# Side-chain edits to a minibinder against the CI repressor

Target, CI repressor: MTAIQKAIETVGGQTALAENLGVKQAHVWNWLWRNKRAPAKYIRQISKATNGSVSESDLLRDHEQQAIKD

Starting binder, 93 residues: SKEEIIDVMGEILMELEEQAEDEEDENEFYQIIEKLEKASEKEDLIKAFLEALKNLSAKNKKIVKKKAEKILKKRNLSPEVVRFLKKIIKVAN

This is the structural model for those sequences.
């Protein structure tokens, strides 16, 4: 399970995360399904939205997994 | 590939949200996202997306059709992506 997926579940859904961050819902859908990671510029905000349950390091690890995926 | 299909879905979802003009459009879009959130596998996601398109208003079906036609003009589309785009257009008519 990706950290972006855990973050979405923690805040109560894709719509809830999008509203928290001030971004479009389609972007959160793309992070989950297309990119499988949140953009680096939102990592801190996402971690804060989860009250730290999903750490910045967890979200950064999604980037590392996409880069090393083989 | 399924990844290419998901990319197409993402582009269409972005267009629908960008073109939303009123509360009815926004509610319809939220219903699509909610339906897609129930999917656990890529194939379930694709099926749910096509079903959600069938229930769109005429306005939003036109938006989907126009976007799908624009994507079809791109080069290097796999046969699977071309078939998916044509199915979207058929459902959105």
């Amino acid at each position: 399970m990706t950290a972006i997926q855990k973050a979405i579940e923690t805040v109560g859904g894709q719509t809830a995360l999008a509203e928290n961050l001030g971004v479009k819902q389609a972007h959160v859908w793309n992070w989950l399904w297309r990119n499988k990671r949140a953009p680096a510029k939102y990592i801190r905000q996402i971690s804060k939205a989860t009250n730290g349950s999903v750490s910045e390091s967890d979200l950064l690890r999604d980037h590392e997994q996409q880069a090393i995926k083989d | 590939s399924k990844e290419e299909i998901i990319d197409v879905m993402g582009e269409i979802l972005m267009e629908l949200e960008e073109q939303a003009e009123d509360e009815e459009d926004e509610n319809e879009f939220y219903q699509i996202i909610e339906k897609l959130e129930k999917a656990s596998e890529k194939e379930d996601l694709i099926k749910a997306f096509l079903e959600a398109l069938k229930n769109l208003s005429a306005k939003n079906k036109k938006i989907v059709k126009k976007k799908a036609e624009k994507i079809l003009k791109k080069r290097n589309l796999s046969p699977e992506v071309v078939r998916f785009l044509k199915k979207i257009i058929k459902v959105a008519n």

The target site was mostly helical. It comprised two tryptophans, W29 and W33, their polar neighbours N30 and R34, the stretch from K24 to H27, and a patch formed by G13, Q14 and T15. All structures and outcomes described here were computed from models of the interface, not measured. Each variant was made from, and compared with, the best design up to that point, called the working design.

## Variant 1: I to M at position 33, A to E at position 39

The modelled interface improved, and both edits entered the working design. The starting binder could not be placed reliably on the target. Now M33, in binder helix 2, lay against target W29, while E39, in a loop, grazed target W33. Flexible methionine may fit the indole ring better than branched isoleucine, although neither edit was tested alone.

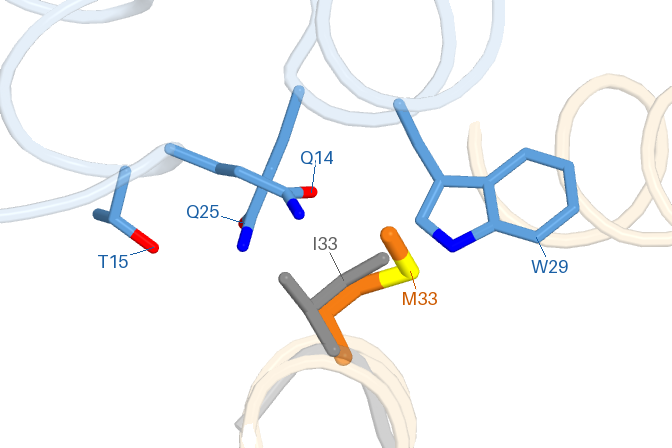
I to M at position 33 near target Q14, T15, Q25 and W29, with the old side chain gray, the new one orange and target residues blue. These views use one predicted model apiece and draw its polar contacts as dashes; the description keeps to bonds found in a majority of the models.

## Variant 2: L to K at position 13, E to D at position 37

Predicted binding diminished sharply, and the pair was discarded. Binder L13 had rested on target W29, and binder E37 had hydrogen-bonded to the backbone of target Q14; the variant had no dependable placement. Lysine probably brought charge into a nonpolar contact, and aspartate may have been too short to reach that backbone.

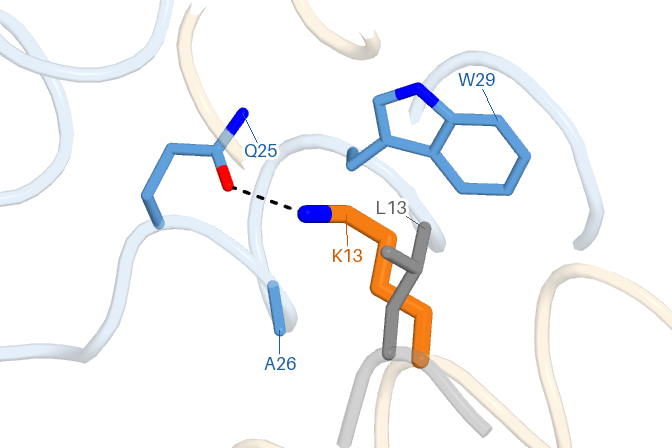
L to K at position 13, with target Q25, A26 and W29.

## Variant 3: F to L at position 29, E to L at position 37

The two leucines made the modelled interface far worse and were dropped. Binder F29 had covered target Q25 and A26, and binder E37 had met target G13 and Q14. Leucine's side chain cannot form glutamate's hydrogen bond, which may partly explain why no convincing complex emerged.

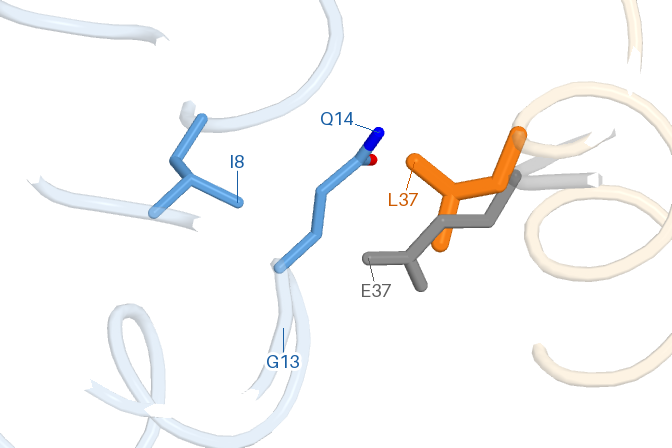
E to L at position 37, with target I8, G13 and Q14.

## Variant 4: G to A at position 10, L to F at position 13

The modelled interface deteriorated severely, so the working design stood. In binder helix 1, G10 had just brushed target W29, N30 and R34, one turn from binder L13. Both edits added bulk, possibly holding the helix away from the target, and the binder's placement became uncertain.

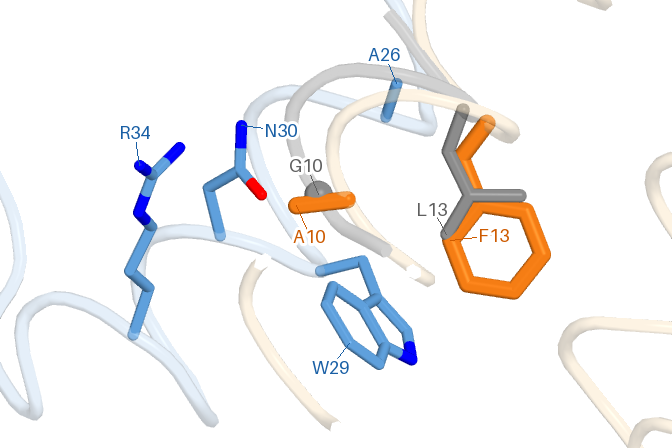
G to A at position 10 and L to F at position 13, with target A26, W29, N30 and R34.

## Variant 5: M to Q at position 33, L to S at position 45

These edits were predicted to diminish binding greatly and were not kept. Binder M33 and L45 had both contacted target W29, with L45 also reaching target W33 from helix 3. Polar replacements presumably covered these aromatic rings poorly, and no reliable binding mode remained.

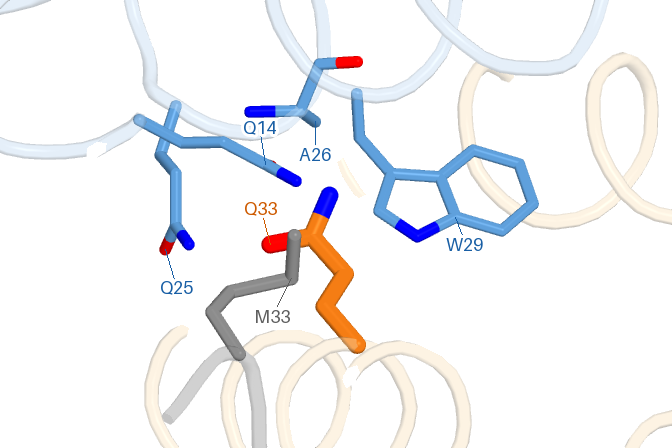
M to Q at position 33, with target Q14, Q25, A26 and W29.

## Variant 6: D to L at position 7, L to A at position 13

A large fall in predicted binding excluded this variant. Leucine removed the charge behind binder D7's salt bridge with target R34, while alanine trimmed a side chain that had leaned on target W29. The resulting model was too uncertain to show which loss mattered.

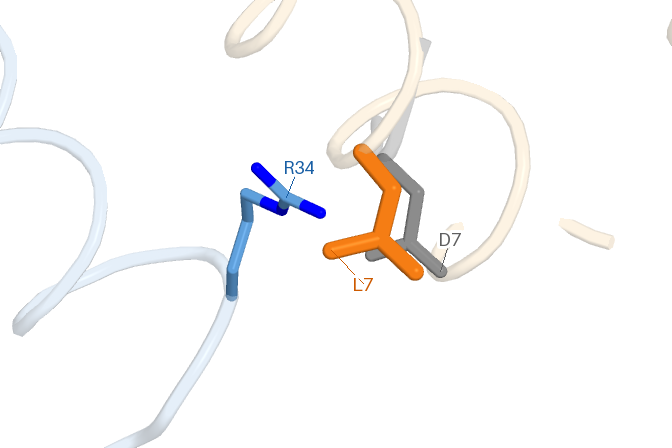
D to L at position 7, with target R34.

## Variant 7: E to D at position 17, Y to L at position 30

The modelled interface was essentially unchanged, and the working design was retained. Like glutamate, binder D17 hydrogen-bonded to the backbone of target Q25 and A26, though its packing shifted from K24 and Q25 to K24 and A26. Binder L30 took over tyrosine's contact with target T15, suggesting that the ring was dispensable.

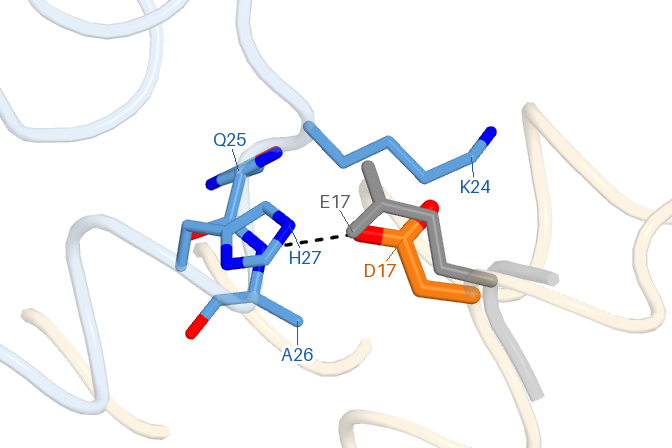
E to D at position 17, with target K24, Q25, A26 and H27.

## Variant 8: I to Y at position 6, D to Y at position 7, F to N at position 29

Predicted binding diminished, and none of the edits was kept. Binder I6 had touched target W29 and W33, binder D7 had paired with target R34, and binder F29 had met target Q25 and A26. Adjacent tyrosines may have crowded the site, but the variant gave no trustworthy contacts to confirm this.

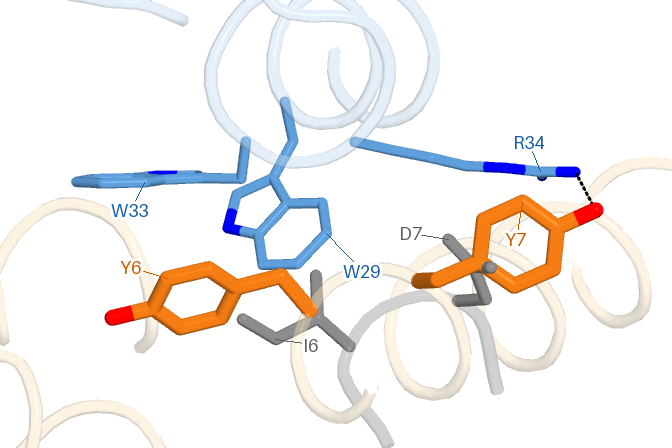
I to Y at position 6 and D to Y at position 7, with target W29, W33 and R34.

## Variant 9: M to A at position 9, F to M at position 29, M to A at position 33

This combination fared far worse in the model and was set aside. Binder M9 and M33 had both lain against target W29, and alanines probably left its ring poorly covered. The binder also gave up its aromatic ring beside target Q25 and A26, and no longer docked convincingly.

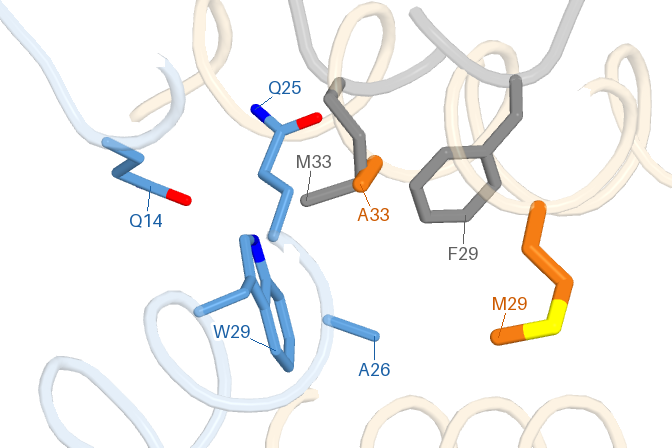
M to A at position 33 and F to M at position 29, with target Q14, Q25, A26 and W29.

## Variant 10: E to N at position 17, Y to K at position 30

Predicted binding held about level, and the edits were not adopted. Neutral binder N17 preserved the hydrogen bonds to the backbone of target Q25 and A26, implying that they needed no negative charge. Binder K30 only skimmed target T15 and Q25, whereas tyrosine had sat against T15.

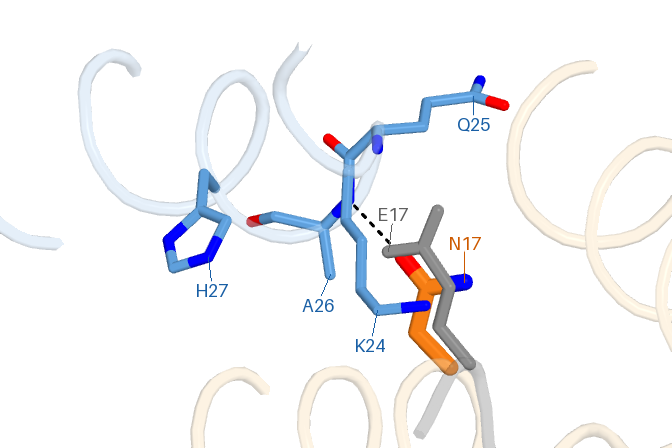
E to N at position 17, with target K24, Q25, A26 and H27.

## Variant 11: D to A at position 7, M to L at position 14

The modelled interface improved greatly, making this the working design. Binder A7 packed against target R34, whose salt bridge passed from binder D7 to E11. Binder L14 retained methionine's contacts with target A26 and H27.

Elsewhere, the backbone of binder G10 gained a hydrogen bond to target N30, binder L36 reached target W29, and binder F29 left target Q25. Together, the two compact nonpolar side chains may have let helix 1 seat more closely.

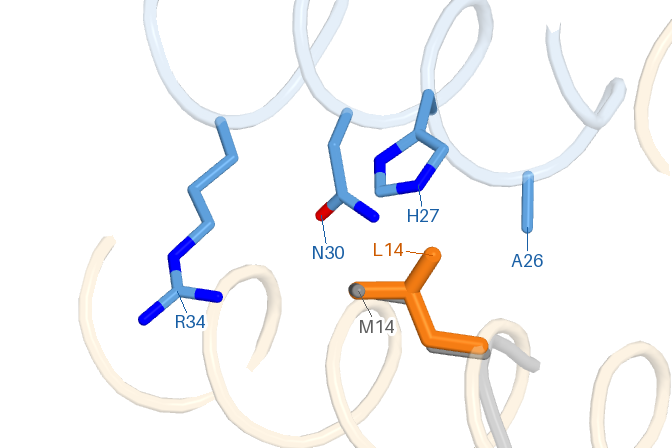
M to L at position 14, with target A26, H27, N30 and R34.

## Variant 12: I to V at position 6, E to Y at position 37

Expected binding dropped steeply, and both edits were discarded. Binder V6 still touched target W29, W33 and R34, but binder Y37 made no lasting contact, forfeiting the hydrogen bond to the backbone of target Q14. Binder L45 also left target W33. These losses apparently outweighed the separation of two like charges, binder K42 and target K36.

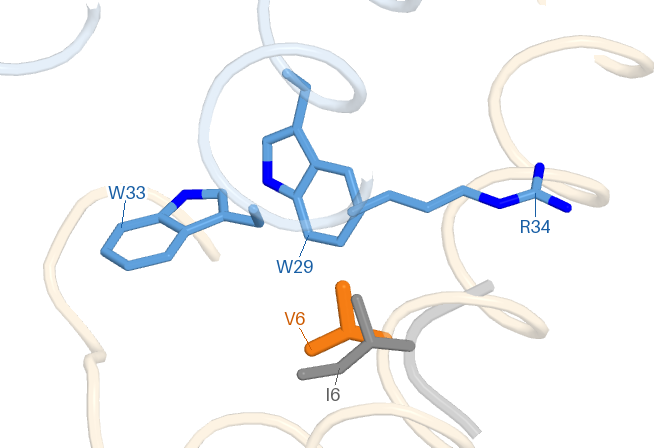
I to V at position 6, with target W29, W33 and R34.

## Variant 13: M to F at position 9, L to S at position 14, E to H at position 37

Marked deterioration of the modelled interface ruled out this set. The replaced residues had contacted target W29, A26 and H27, and Q14, respectively. With a rigid ring, a small polar group and the loss of a carboxylate arriving together, the uncertain docking could not be traced to one edit.

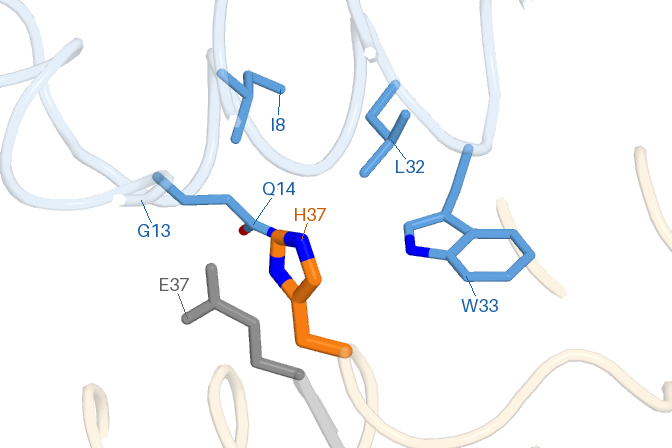
E to H at position 37, with target I8, G13, Q14, L32 and W33.

## Variant 14: D to S at position 44, L to V at position 45, K to R at position 59

The edits made little difference to predicted binding and were not carried forward. Binder positions 44 and 59 had no persistent target contact before or after. Binder V45 held target W33 but lost W29, and binder Y30 lost a contact with target Q25. A smaller nonpolar residue thus seemed sufficient at position 45.

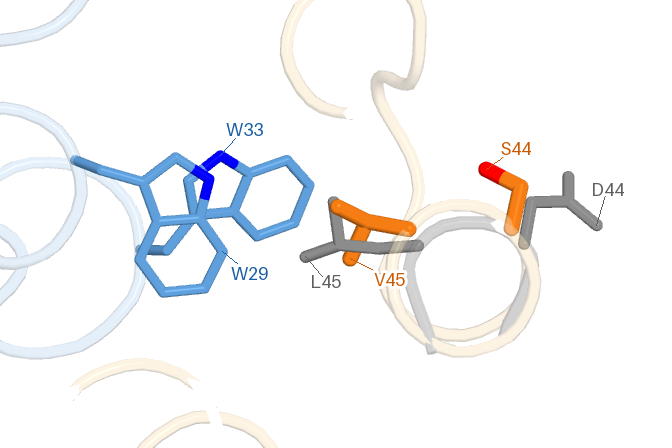
L to V at position 45 and D to S at position 44, with target W29 and W33.

## Variant 15: A to L at position 7, E to D at position 39

Binding was predicted to be much weaker, and the working design stayed. Binder A7 had nestled against target R34, whereas binder E39 had scarcely reached target W33. Crowding by leucine seemed the likelier cause, though the edits were not separated and the complex was poorly defined.

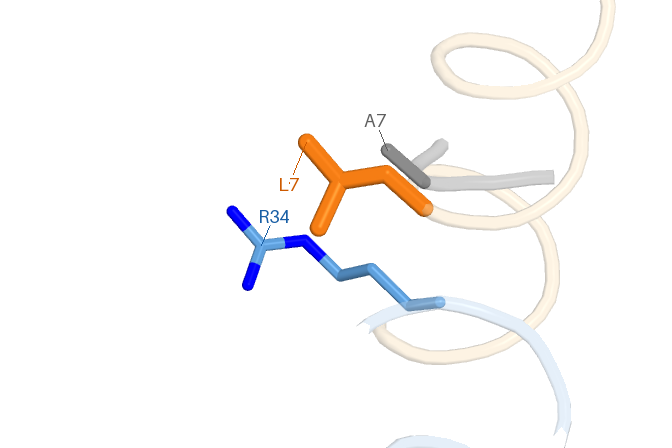
A to L at position 7, with target R34.

## Variant 16: A to Q at position 7, L to F at position 14

The modelled interface deteriorated badly, and neither edit was retained. Both enlarged side chains on helix 1, where binder A7 had met target R34 and binder L14 had met target A26 and H27. The absence of a credible placement was consistent with little spare room along this face.

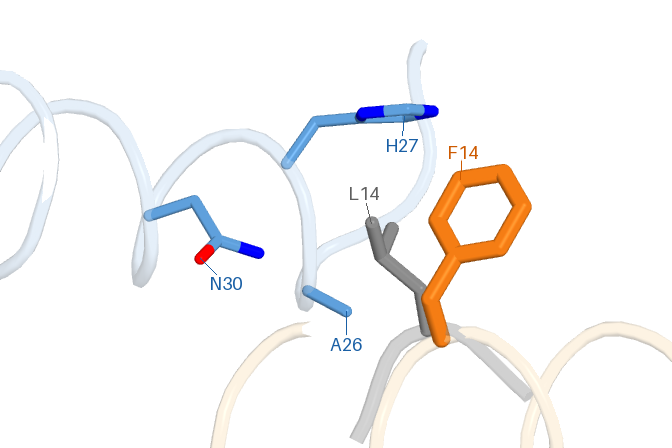
L to F at position 14, with target A26, H27 and N30.

## Variant 17: M to I at position 9, Y to Q at position 30, K to P at position 42

These edits were predicted to boost binding, and all joined the working design. Binder I9 maintained the contact with target W29, and binder Q30 hydrogen-bonded to target Q25, which tyrosine had only leaned on. Binder P42 packed against target W33, replacing a lysine close to the similarly charged target K36. The new contacts and reduced repulsion may all have helped, even as binder F29 left target A26.

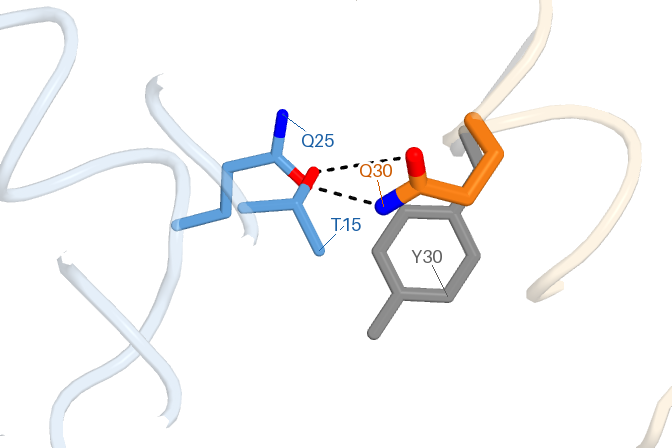
Y to Q at position 30, with target T15 and Q25.

## Variant 18: L to W at position 13, E to W at position 17

The two tryptophans strongly diminished predicted binding and were rejected. Binder W13 exchanged leucine's contact with target W29 for one with A26 and a hydrogen bond to Q25. Binder W17 touched target K24 and A26 but lacked glutamate's hydrogen bonds to the target backbone.

Binder L36 and E37 gained hydrogen bonds to target W29 and T15, respectively, while binder I6, Q30 and M33 lost their respective interactions with target R34, Q25 and W29. The bulky rings appeared to shift the binder at a cost that the new bonds could not repay.

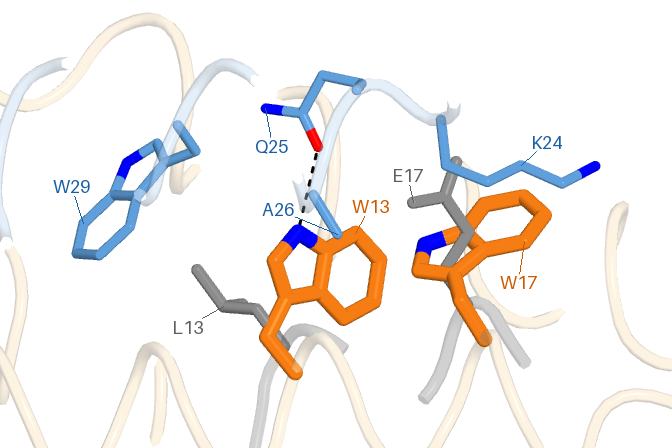
L to W at position 13 and E to W at position 17, with target K24, Q25, A26 and W29.

## The resulting design

Variant 17 was the best overall, with a confidently modelled interface far better than the start. It combined the edits of variants 1, 11 and 17.

Final binder: SKEEIIAVIGEILLELEEQAEDEEDENEFQQIMEKLEKESEPEDLIKAFLEALKNLSAKNKKIVKKKAEKILKKRNLSPEVVRFLKKIIKVAN

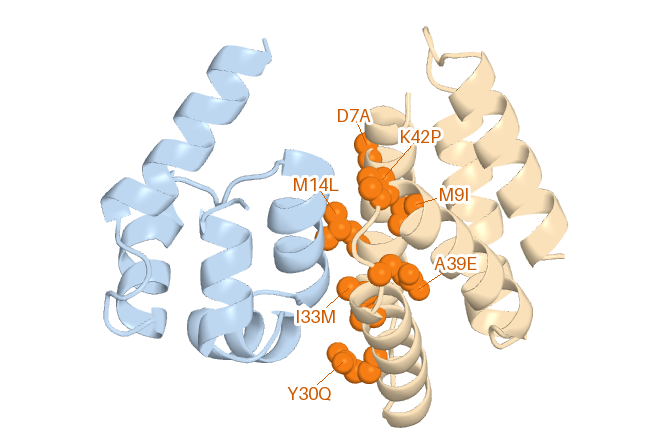
The whole final complex, with the target pale blue, the binder pale orange and side chains differing from the start as orange spheres.

## What the target wants from a binder

The predictions favored nonpolar, nonaromatic cover for target W29 and W33, supplied by binder I6, I9, L13, M33, L36, P42 and L45. Along binder helix 1, they favored small residues at positions 7 and 10 opposite target R34 and N30, an acidic residue at 11 to pair with R34, and leucine at 14 against target A26 and H27.

Hydrogen bonds completed the modelled interface. Glutamate, aspartate or asparagine at binder position 17 could engage the backbone of target Q25 and A26, whereas every variant replacing binder E37, the partner of target Q14, fared far worse. Binder position 30 was tolerant, with glutamine adding a bond to target Q25.

Because edits always came in groups, these preferences remained inferences. The predictions argued against bulky residues at binder position 7, aromatic rings at 9, 13, 14 and 17, polar or very small substitutes for the side chains covering the target tryptophans, and probably a positive charge beside target K36.